# A helical minibinder against a MoaF-like domain

The binder covers a patch of β-strands and adjoining loops on a MoaF-like domain-containing protein from Pseudomonadota. The strands present isoleucine, glycine, serine and aromatic residues. Around them lie a glycine-rich turn, proline-containing loops and several acidic side chains.

Target sequence: MNEISFPAVGHAYEVDFGGGNAFRIAFNSNTEMVFTRLVEPNKGSVETVRFTHKPIRDDVFLVYWQEADKTTVVHVEDFGKGEIYTNITGPDGSFYNGFSKLTQVS

Starting minibinder, 73 residues: QSEMERLFDRAEREAGPYMDPQQRQNFRFYRRIFQRAAAKGEEPSPQMRRKALGYLAYLFREQREAERRERQQ

Computed backbone of the complex, before any changes:
């Protein structure tokens, strides 16, 4: 598999889904990303996840992972439009949805 | 009533009037997790507790900021 199939590798982005959910997301590889929380509380906290991506079409990717506490995250990441949608499902089935600009910062 | 339940109840009373829709959605997300766990005699993970406590602190901060802006009008 070609290392450049996912365009975000080696780059970082800022997202703000509202409600206190603002992050810097750095894609270290095709399967590893790092979130840094941008606002208080816990500003600066870092979390590393292993994610899966699937191309949908031209610069649009499905990106998803499960966290240690069984929280499941699904993103639609549109690198062409600079937009991101998130669906966050808690371990109990609780559901949070958000939208943000996907701003490249490195 | 647990510490978390008291905090969620306080946040509903005090910060609730200032929540925008996205803040309300995220508040409900955390509150339901703790309510459902309590109903089963369980505790959410330490990581989930830290996230929830951080979120409640954020809501109280946003409440204080909103109150300050109202006083300036």
């Amino acid at each position: 598999m070609n290392e450049i199939s996912f365009p975000a590798v080696g780059h970082a982005y800022e997202v703000d889904f509202g409600g206190g959910n603002a992050f810097r997301i750095a894609f270290n590889s095709n399967t590893e990303m790092v979130f840094t929380r941008l606002v208080e509380p816990n500003k600066g906290s870092v979390e590393t996840v292993r994610f899966t991506h699937k191309p949908i079409r031209d610069d649009v990717f499905l990106v998803y992972w499960q966290e240690a506490d069984k929280t499941t995250v699904v993103h639609v990441e549109d690198f062409g439009k600079g937009e991101i949608y998130t669906n966050i499902t808690g371990p109990d089935g609780s559901f949070y949805n958000g939208f943000s600009k996907l701003t490249q910062v490195s | 009533q647990s510490e978390m339940e008291r905090l969620f109840d306080r946040a509903e009373r005090e910060a609730g009037p200032y929540m925008d829709p996205q803040q309300r959605q995220n508040f409900r997300f955390y509150r339901r997790i703790f309510q459902r766990a309590a109903a089963k005699g369980e505790e959410p993970s330490p990581q989930m507790r830290r996230k929830a406590l951080g979120y409640l602190a954020y809501l109280f901060r946003e409440q204080r900021e909103a109150e300050r802006r109202e006083r300036q009008q």

All structures and binding effects described here are inferred by computation, and none is measured.

In the starting model, binder helix 2 lies across the strands, with Q22, Q25 and N26 near target Y96, F29 over target I88 and G90, and I33 and R36 beside target D92. Helix 3 runs from target P91 and E67 to the G19–G20 turn and the loop holding E40 and P41. Each mutant is made from the current lead, the best design so far, and compared with it. The starting design is the first lead.

## Helix 2 over the strands

With F29L, in the middle of helix 2, predicted binding is much weaker. The phenylalanine rests against target I88, G90, S94, F95 and Y96, whereas the leucine mutant cannot be placed reliably on the target. A glycine in a strand leaves a shallow space that a flat ring can cover, and branched leucine may fill it poorly.

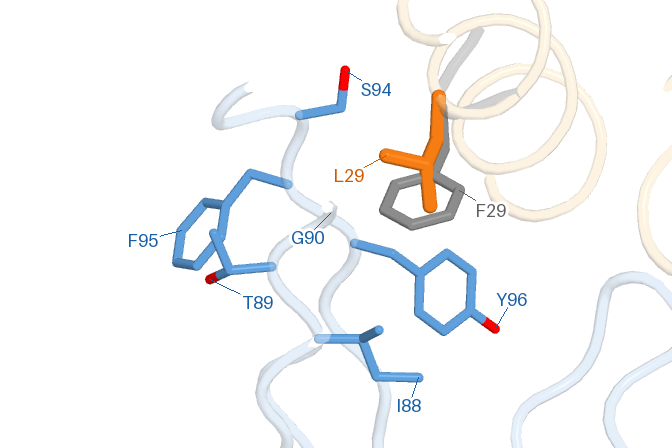
F29L laid onto the lead's pose, with the old side chain in gray, the new one in orange and target residues, including I88, G90 and Y96, in blue. The close-ups each come from a single predicted structure, whose polar contacts are dashed; the text goes by what most predictions agree on, which may be fewer bonds.

F29R is expected to hurt badly. The ring's contacts with the strands have no dependable counterpart, because the mutant's position on the target is uncertain. Arginine would bring a charge against target I88 and Y96, probably giving up water without finding a partner in return.

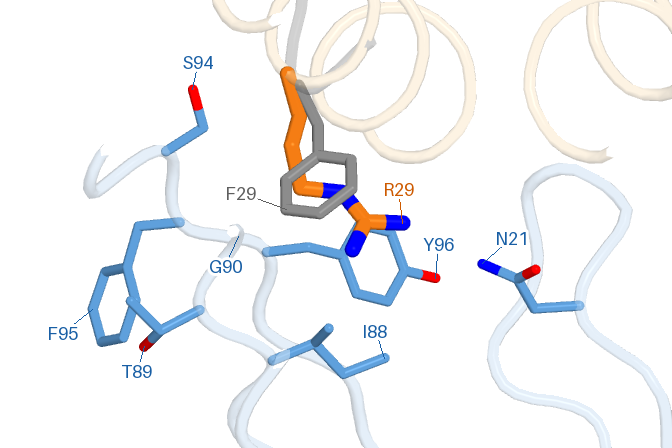
F29R laid onto the lead's pose, near target N21, I88, G90 and Y96.

The F29M mutant is expected to be a far weaker binder. Methionine is nonpolar and flexible, yet no convincing complex emerges in which it takes over the phenylalanine's patch. This suggests that the site depends on shape as well as hydrophobicity.

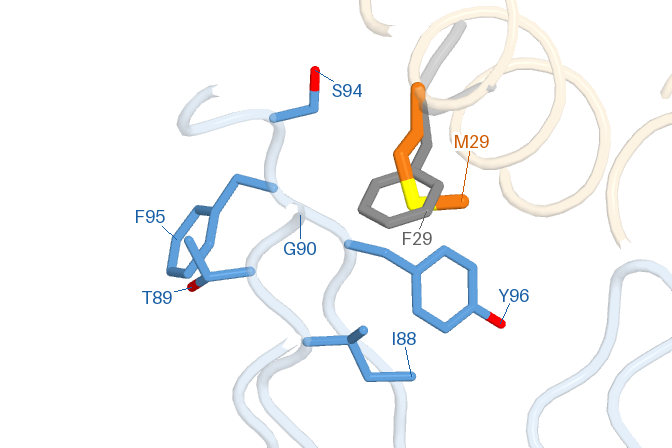
F29M on the lead's pose, with target I88, G90, S94 and Y96.

One helical turn along, I33E is predicted to impair binding severely. Isoleucine lies against target D92 and S94, while the glutamate mutant has no well-defined binding mode. A likely reason is that a nonpolar contact gives way to a negative charge right beside the carboxylate of D92.

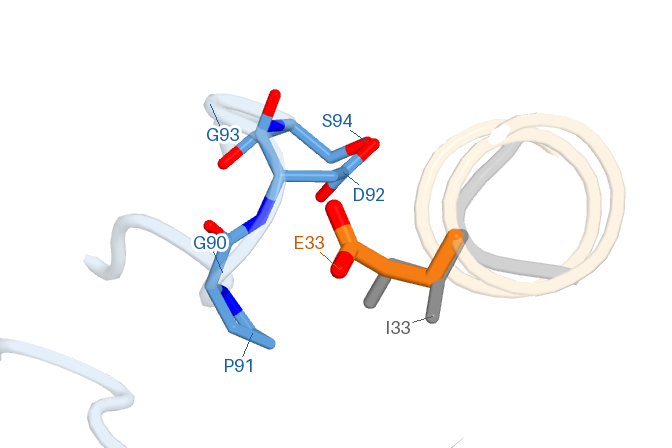
I33E on the lead's pose, beside target P91, D92 and S94.

## Helix 3 beside the proline loop

M48Q leaves predicted binding about the same. The methionine on helix 3 leans on target P91, which glutamine only grazes. Elsewhere, binder Q25 and Y55 gain contact with target N97 and P41, respectively, and F29 gains a backbone hydrogen bond to target S94. Binder I33 loses contact with S94, and the salt bridges from binder R36 to target D92 and from binder K51 to target E67 disappear. These changes may offset one another. The lead keeps M48.

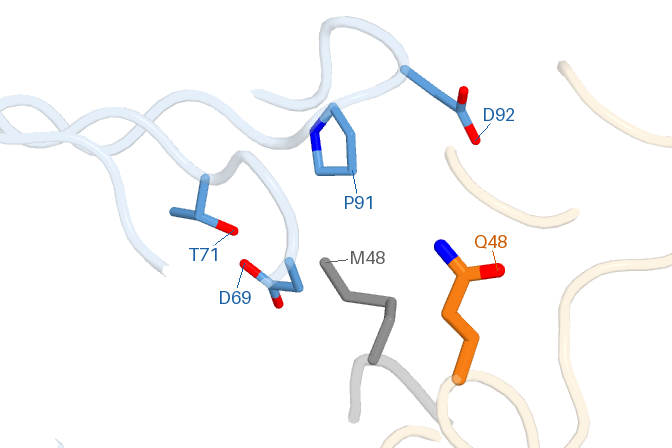
M48Q with target D69, T71, P91 and D92.

## The middle and start of helix 2

F29Y is predicted to impair binding greatly. Tyrosine preserves the ring that covers target I88, G90 and Y96 and adds only a hydroxyl, but the modelled complex becomes unreliable. The hydroxyl may be hard to accommodate in this particular design, although no contact shows why.

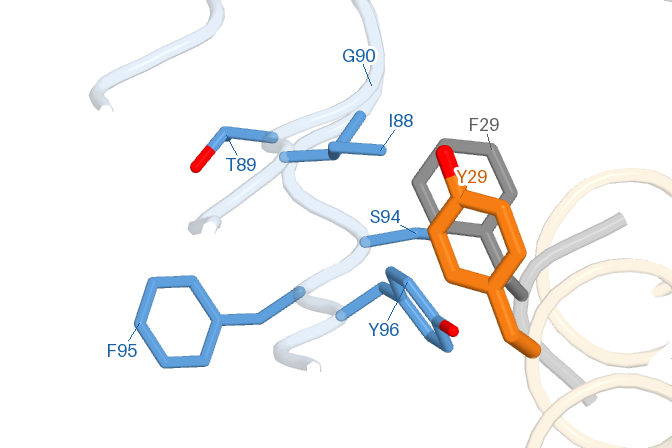
F29Y among target I88, G90, S94, F95 and Y96.

Predicted binding is much weaker for Q22K, near the start of helix 2. The glutamine touches target G18 and hydrogen-bonds to Y96 and the backbone of N97. No trustworthy arrangement is found with lysine, and its positive charge may be unwelcome on this part of the target.

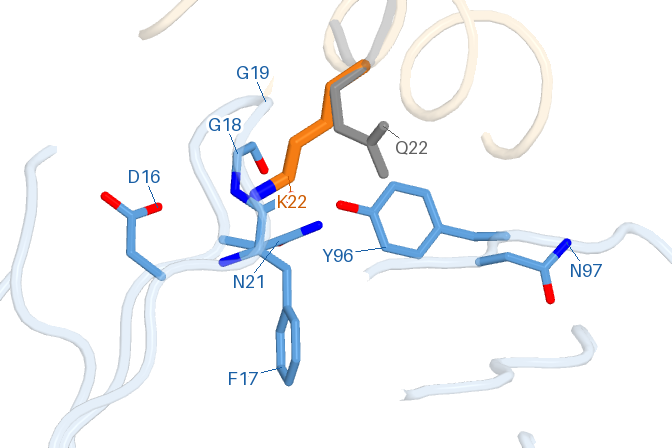
Q22K on the lead's pose, near target D16, G18, Y96 and N97.

## Helix 3 against the 39–42 loop

G54D is expected to make a much stronger binder. The glycine on helix 3 scarcely reaches target P41 and N42, whereas aspartate sits against the proline and hydrogen-bonds to the asparagine. Binder N26 also gains a hydrogen bond to target N21, and binder loop residue S45 now touches and hydrogen-bonds to target D69. Binder Q22 loses its bond to the target N97 backbone.

The benefit plausibly comes from filling a gap with a side chain that has a polar partner waiting. Replacing a flexible glycine may also steady the helix. This mutant becomes the current lead.

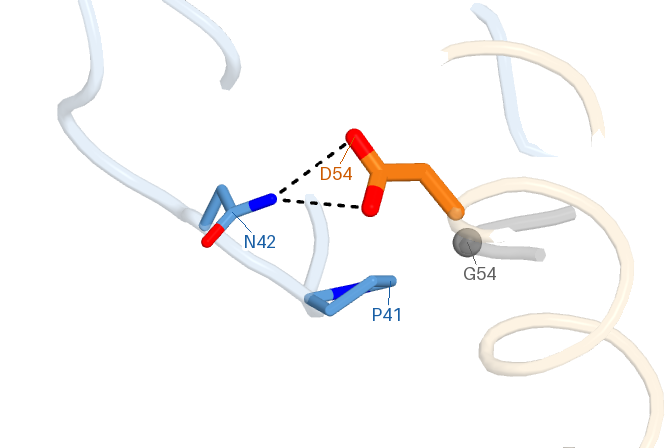
G54D facing target P41 and N42.

## The strand face and the glycine turn

On the lead carrying D54, F29W is expected to hurt substantially. Phenylalanine still spans target I88, G90 and S94 through Y96, but the tryptophan mutant finds no clear seat. The larger indole may not fit between helix and strands, so aromatic character alone appears insufficient.

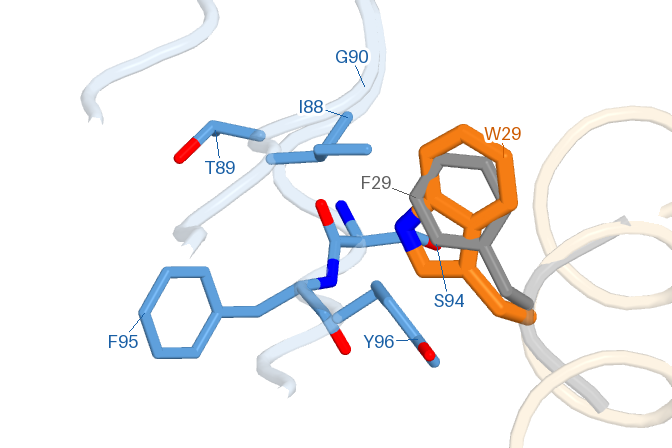
F29W on the lead's pose, with target I88, G90, F95 and Y96.

The helix 3 replacement Y58R makes predicted binding far weaker. In the current lead, tyrosine lies along target G19, G20 and V39 and hydrogen-bonds to the G20 backbone. The arginine mutant's placement is too uncertain to assign contacts. Glycines leave their backbone exposed, and a rigid ring probably covers it better than a mobile, charged chain does.

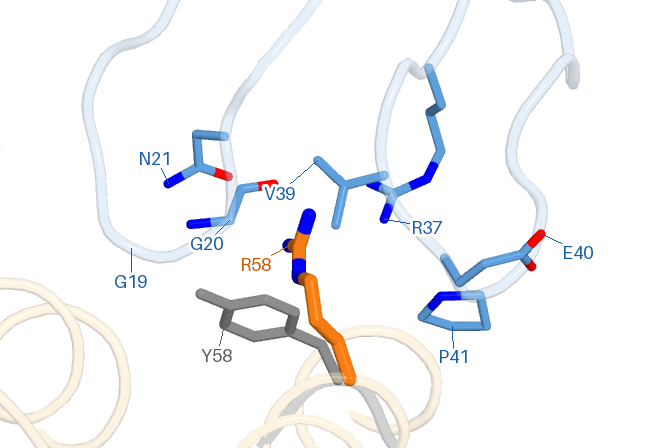
Y58R on the lead's pose, near target G19, G20, R37 and V39.

N26W, on helix 2, is expected to make little difference. Asparagine hydrogen-bonds to target N21 and touches Y96. Tryptophan spreads over target G19, N21, I88 and Y96 and makes its hydrogen bond to Y96 instead. There is apparently room for a large side chain here, but the wider contact brings no predicted advantage, and the lead retains N26.

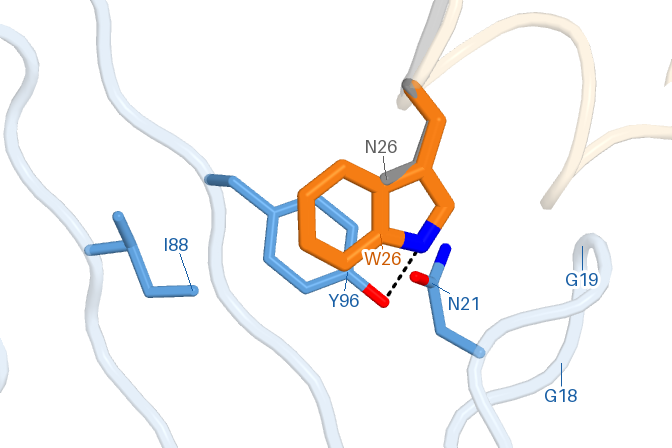
N26W with target G19, N21, I88 and Y96.

## Along the acidic edge

K51R is predicted to impair binding sharply. The lysine on helix 3 forms a salt bridge with target E67, while the arginine mutant yields no credible complex. Both residues are positive, so the bulk or geometry of the guanidinium group may be responsible. The contacts do not explain an effect this large.

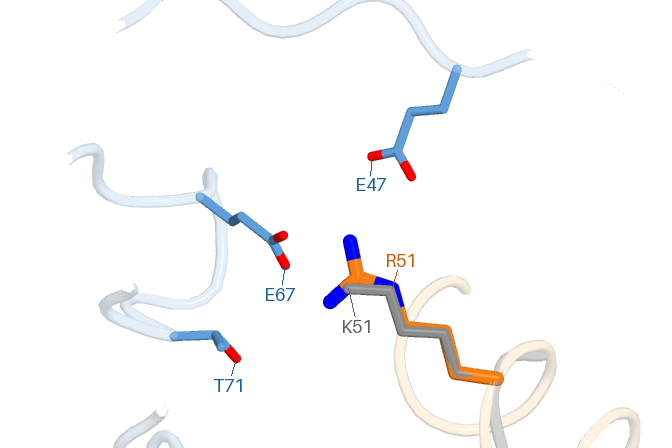
K51R on the lead's pose, facing target E47, E67 and T71.

Back on helix 2, the I33V mutant is expected to be a much weaker binder. Isoleucine reaches target D92 and S94, and with valine the binder's location is unresolved. Valine is also nonpolar and β-branched but has one carbon fewer. Taken with I33E, this suggests that both reach and chemistry matter here.

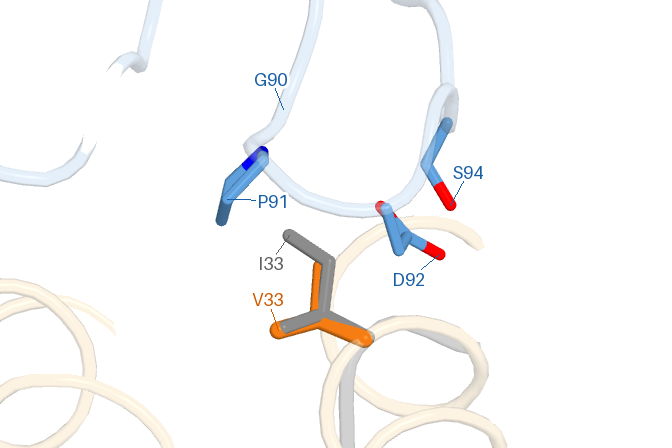
I33V on the lead's pose, beside target G90, P91, D92 and S94.

## Helix 2 beside the glycine turn

Q22D is predicted to improve binding. Glutamine in the current lead touches target G18, and aspartate does the same. The differences appear elsewhere: binder N26 shifts its hydrogen bond from target N21 to the G19 backbone, and binder K51 gains a salt bridge with target D69 as binder S45 loses its hold on that residue.

The unchanged local contact does not explain the gain. A negative charge often stabilizes the amino-terminal end of a helix, which would also fit the earlier result with lysine. The current lead now carries D22 and D54.

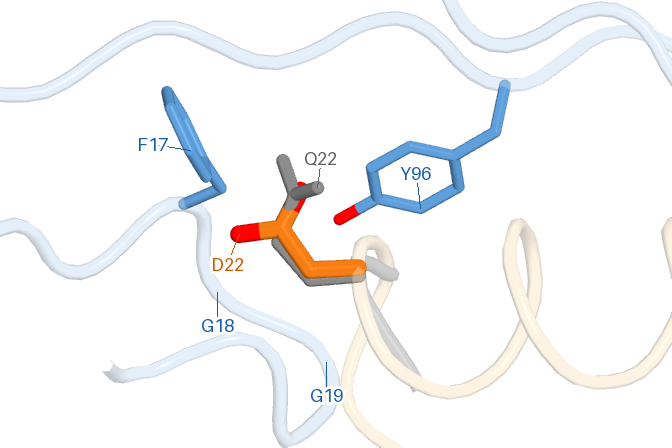
Q22D near target F17, G18, G19 and Y96.

With N26L, predicted binding is stronger. Asparagine touches target Y96 and hydrogen-bonds to the G19 backbone, whereas leucine gives up that bond and nestles against N21 and Y96. Binder Y55 now hydrogen-bonds to the target G19 backbone. Binder S45 recovers its contact and hydrogen bond with target D69, while K51 loses its salt bridge there.

Leucine favors helices and may offer the Y96 ring a better nonpolar partner. Since tryptophan brings no gain on an earlier lead, fit seems more important than size. L26 joins D22 and D54 in the current lead.

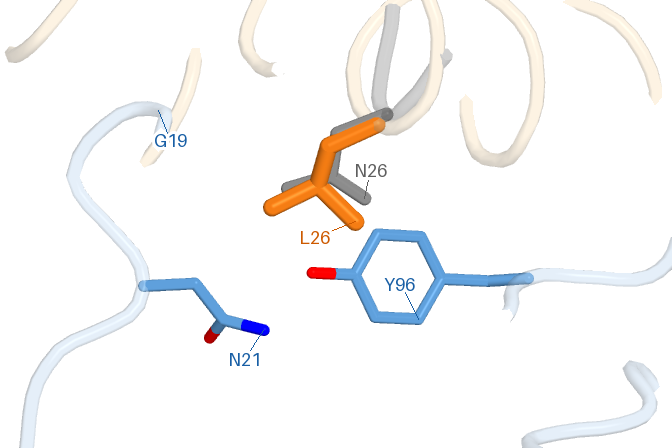
N26L with target G19, N21 and Y96.

D22E is expected neither to help nor to hurt. Glutamate touches target G18 just as aspartate does, consistent with charge mattering more than length at this position. The lead keeps D22.

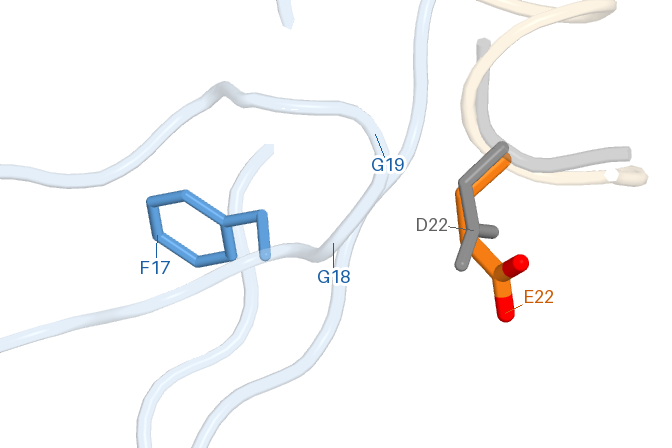
D22E beside target F17, G18 and G19.

## Helix 2 along the 93–97 strand

For Q25R, predicted binding is far weaker. Glutamine rests on target Y96 and hydrogen-bonds to the N97 backbone, but the arginine mutant has no dependable orientation on the target. An amide can both donate and accept hydrogen bonds. The longer arginine side chain only donates, which may make it a poor match for this stretch of backbone.

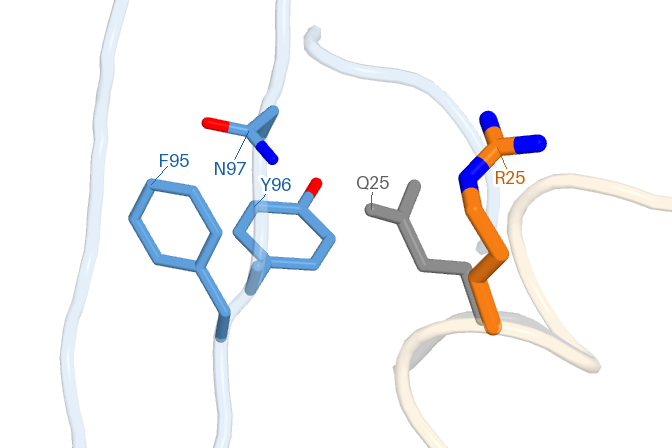
Q25R on the lead's pose, with target F95, Y96 and N97.

F29Y, now made on the lead carrying D22, L26 and D54, leaves predicted binding essentially unchanged. Tyrosine covers target I88, G90, S94, F95 and Y96, as phenylalanine does. Its heavy predicted cost in the starting design therefore depends on the surrounding sequence. The remodelled interface may hold the binder well enough to tolerate the hydroxyl, though no single replacement can be credited. The lead keeps F29.

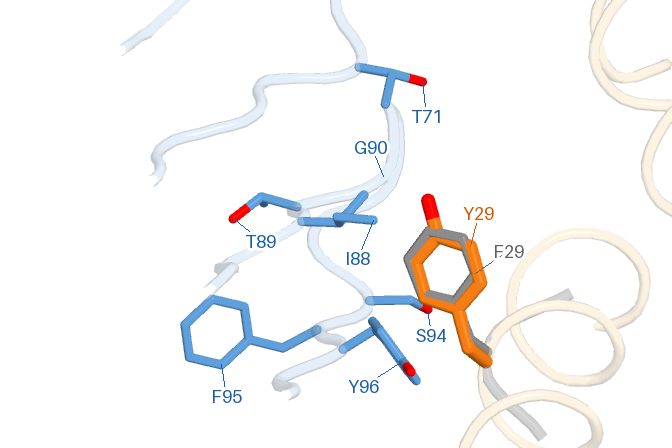
F29Y with target T71, I88, G90, S94 and Y96.

## The whole interface

The best design of the series carries Q22D, N26L and G54D. It is expected to be a much stronger binder than the starting design, and its interface is modelled with confidence.

Final sequence: QSEMERLFDRAEREAGPYMDPDQRQLFRFYRRIFQRAAAKGEEPSPQMRRKALDYLAYLFREQREAERRERQQ

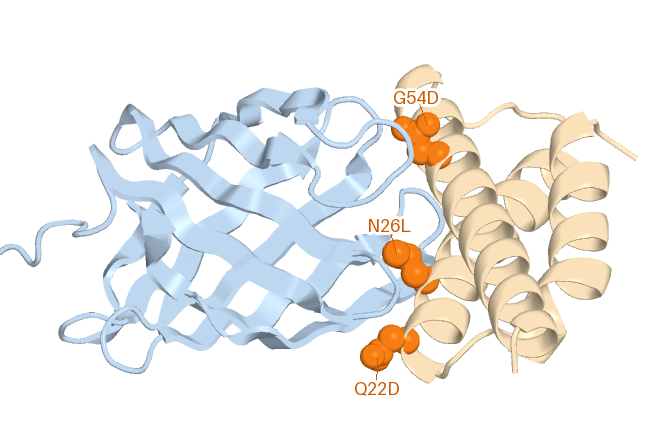
The final complex, with the target in pale blue, the binder in pale orange and the side chains of binder D22, L26 and D54 as orange spheres.

On helix 2, the predictions favor phenylalanine at position 29, lying over target I88, G90 and S94 through Y96. Tyrosine is tolerated there only in the later design. Around that ring, they favor isoleucine at 33 against target D92 and S94, glutamine at 25 for the target N97 backbone, leucine at 26 against target N21 and Y96, and an acidic residue at 22.

On helix 3, they favor lysine at 51, which pairs with target E47 and E67 in the final model, aspartate at 54 for target P41 and N42, and tyrosine at 58 along the glycine turn. Position 48 accepts either methionine or glutamine. Binder Q23, R36, S45, Y55, A57 and R61 also meet the target, but no mutant tests their importance.

The predictions argue against leucine, methionine, arginine or tryptophan at 29, glutamate at 33, lysine at 22, and arginine at 25 or 58. Even the conservative replacements I33V and K51R are expected to hurt badly, so at those positions the target appears to need a particular shape as well as the matching chemistry.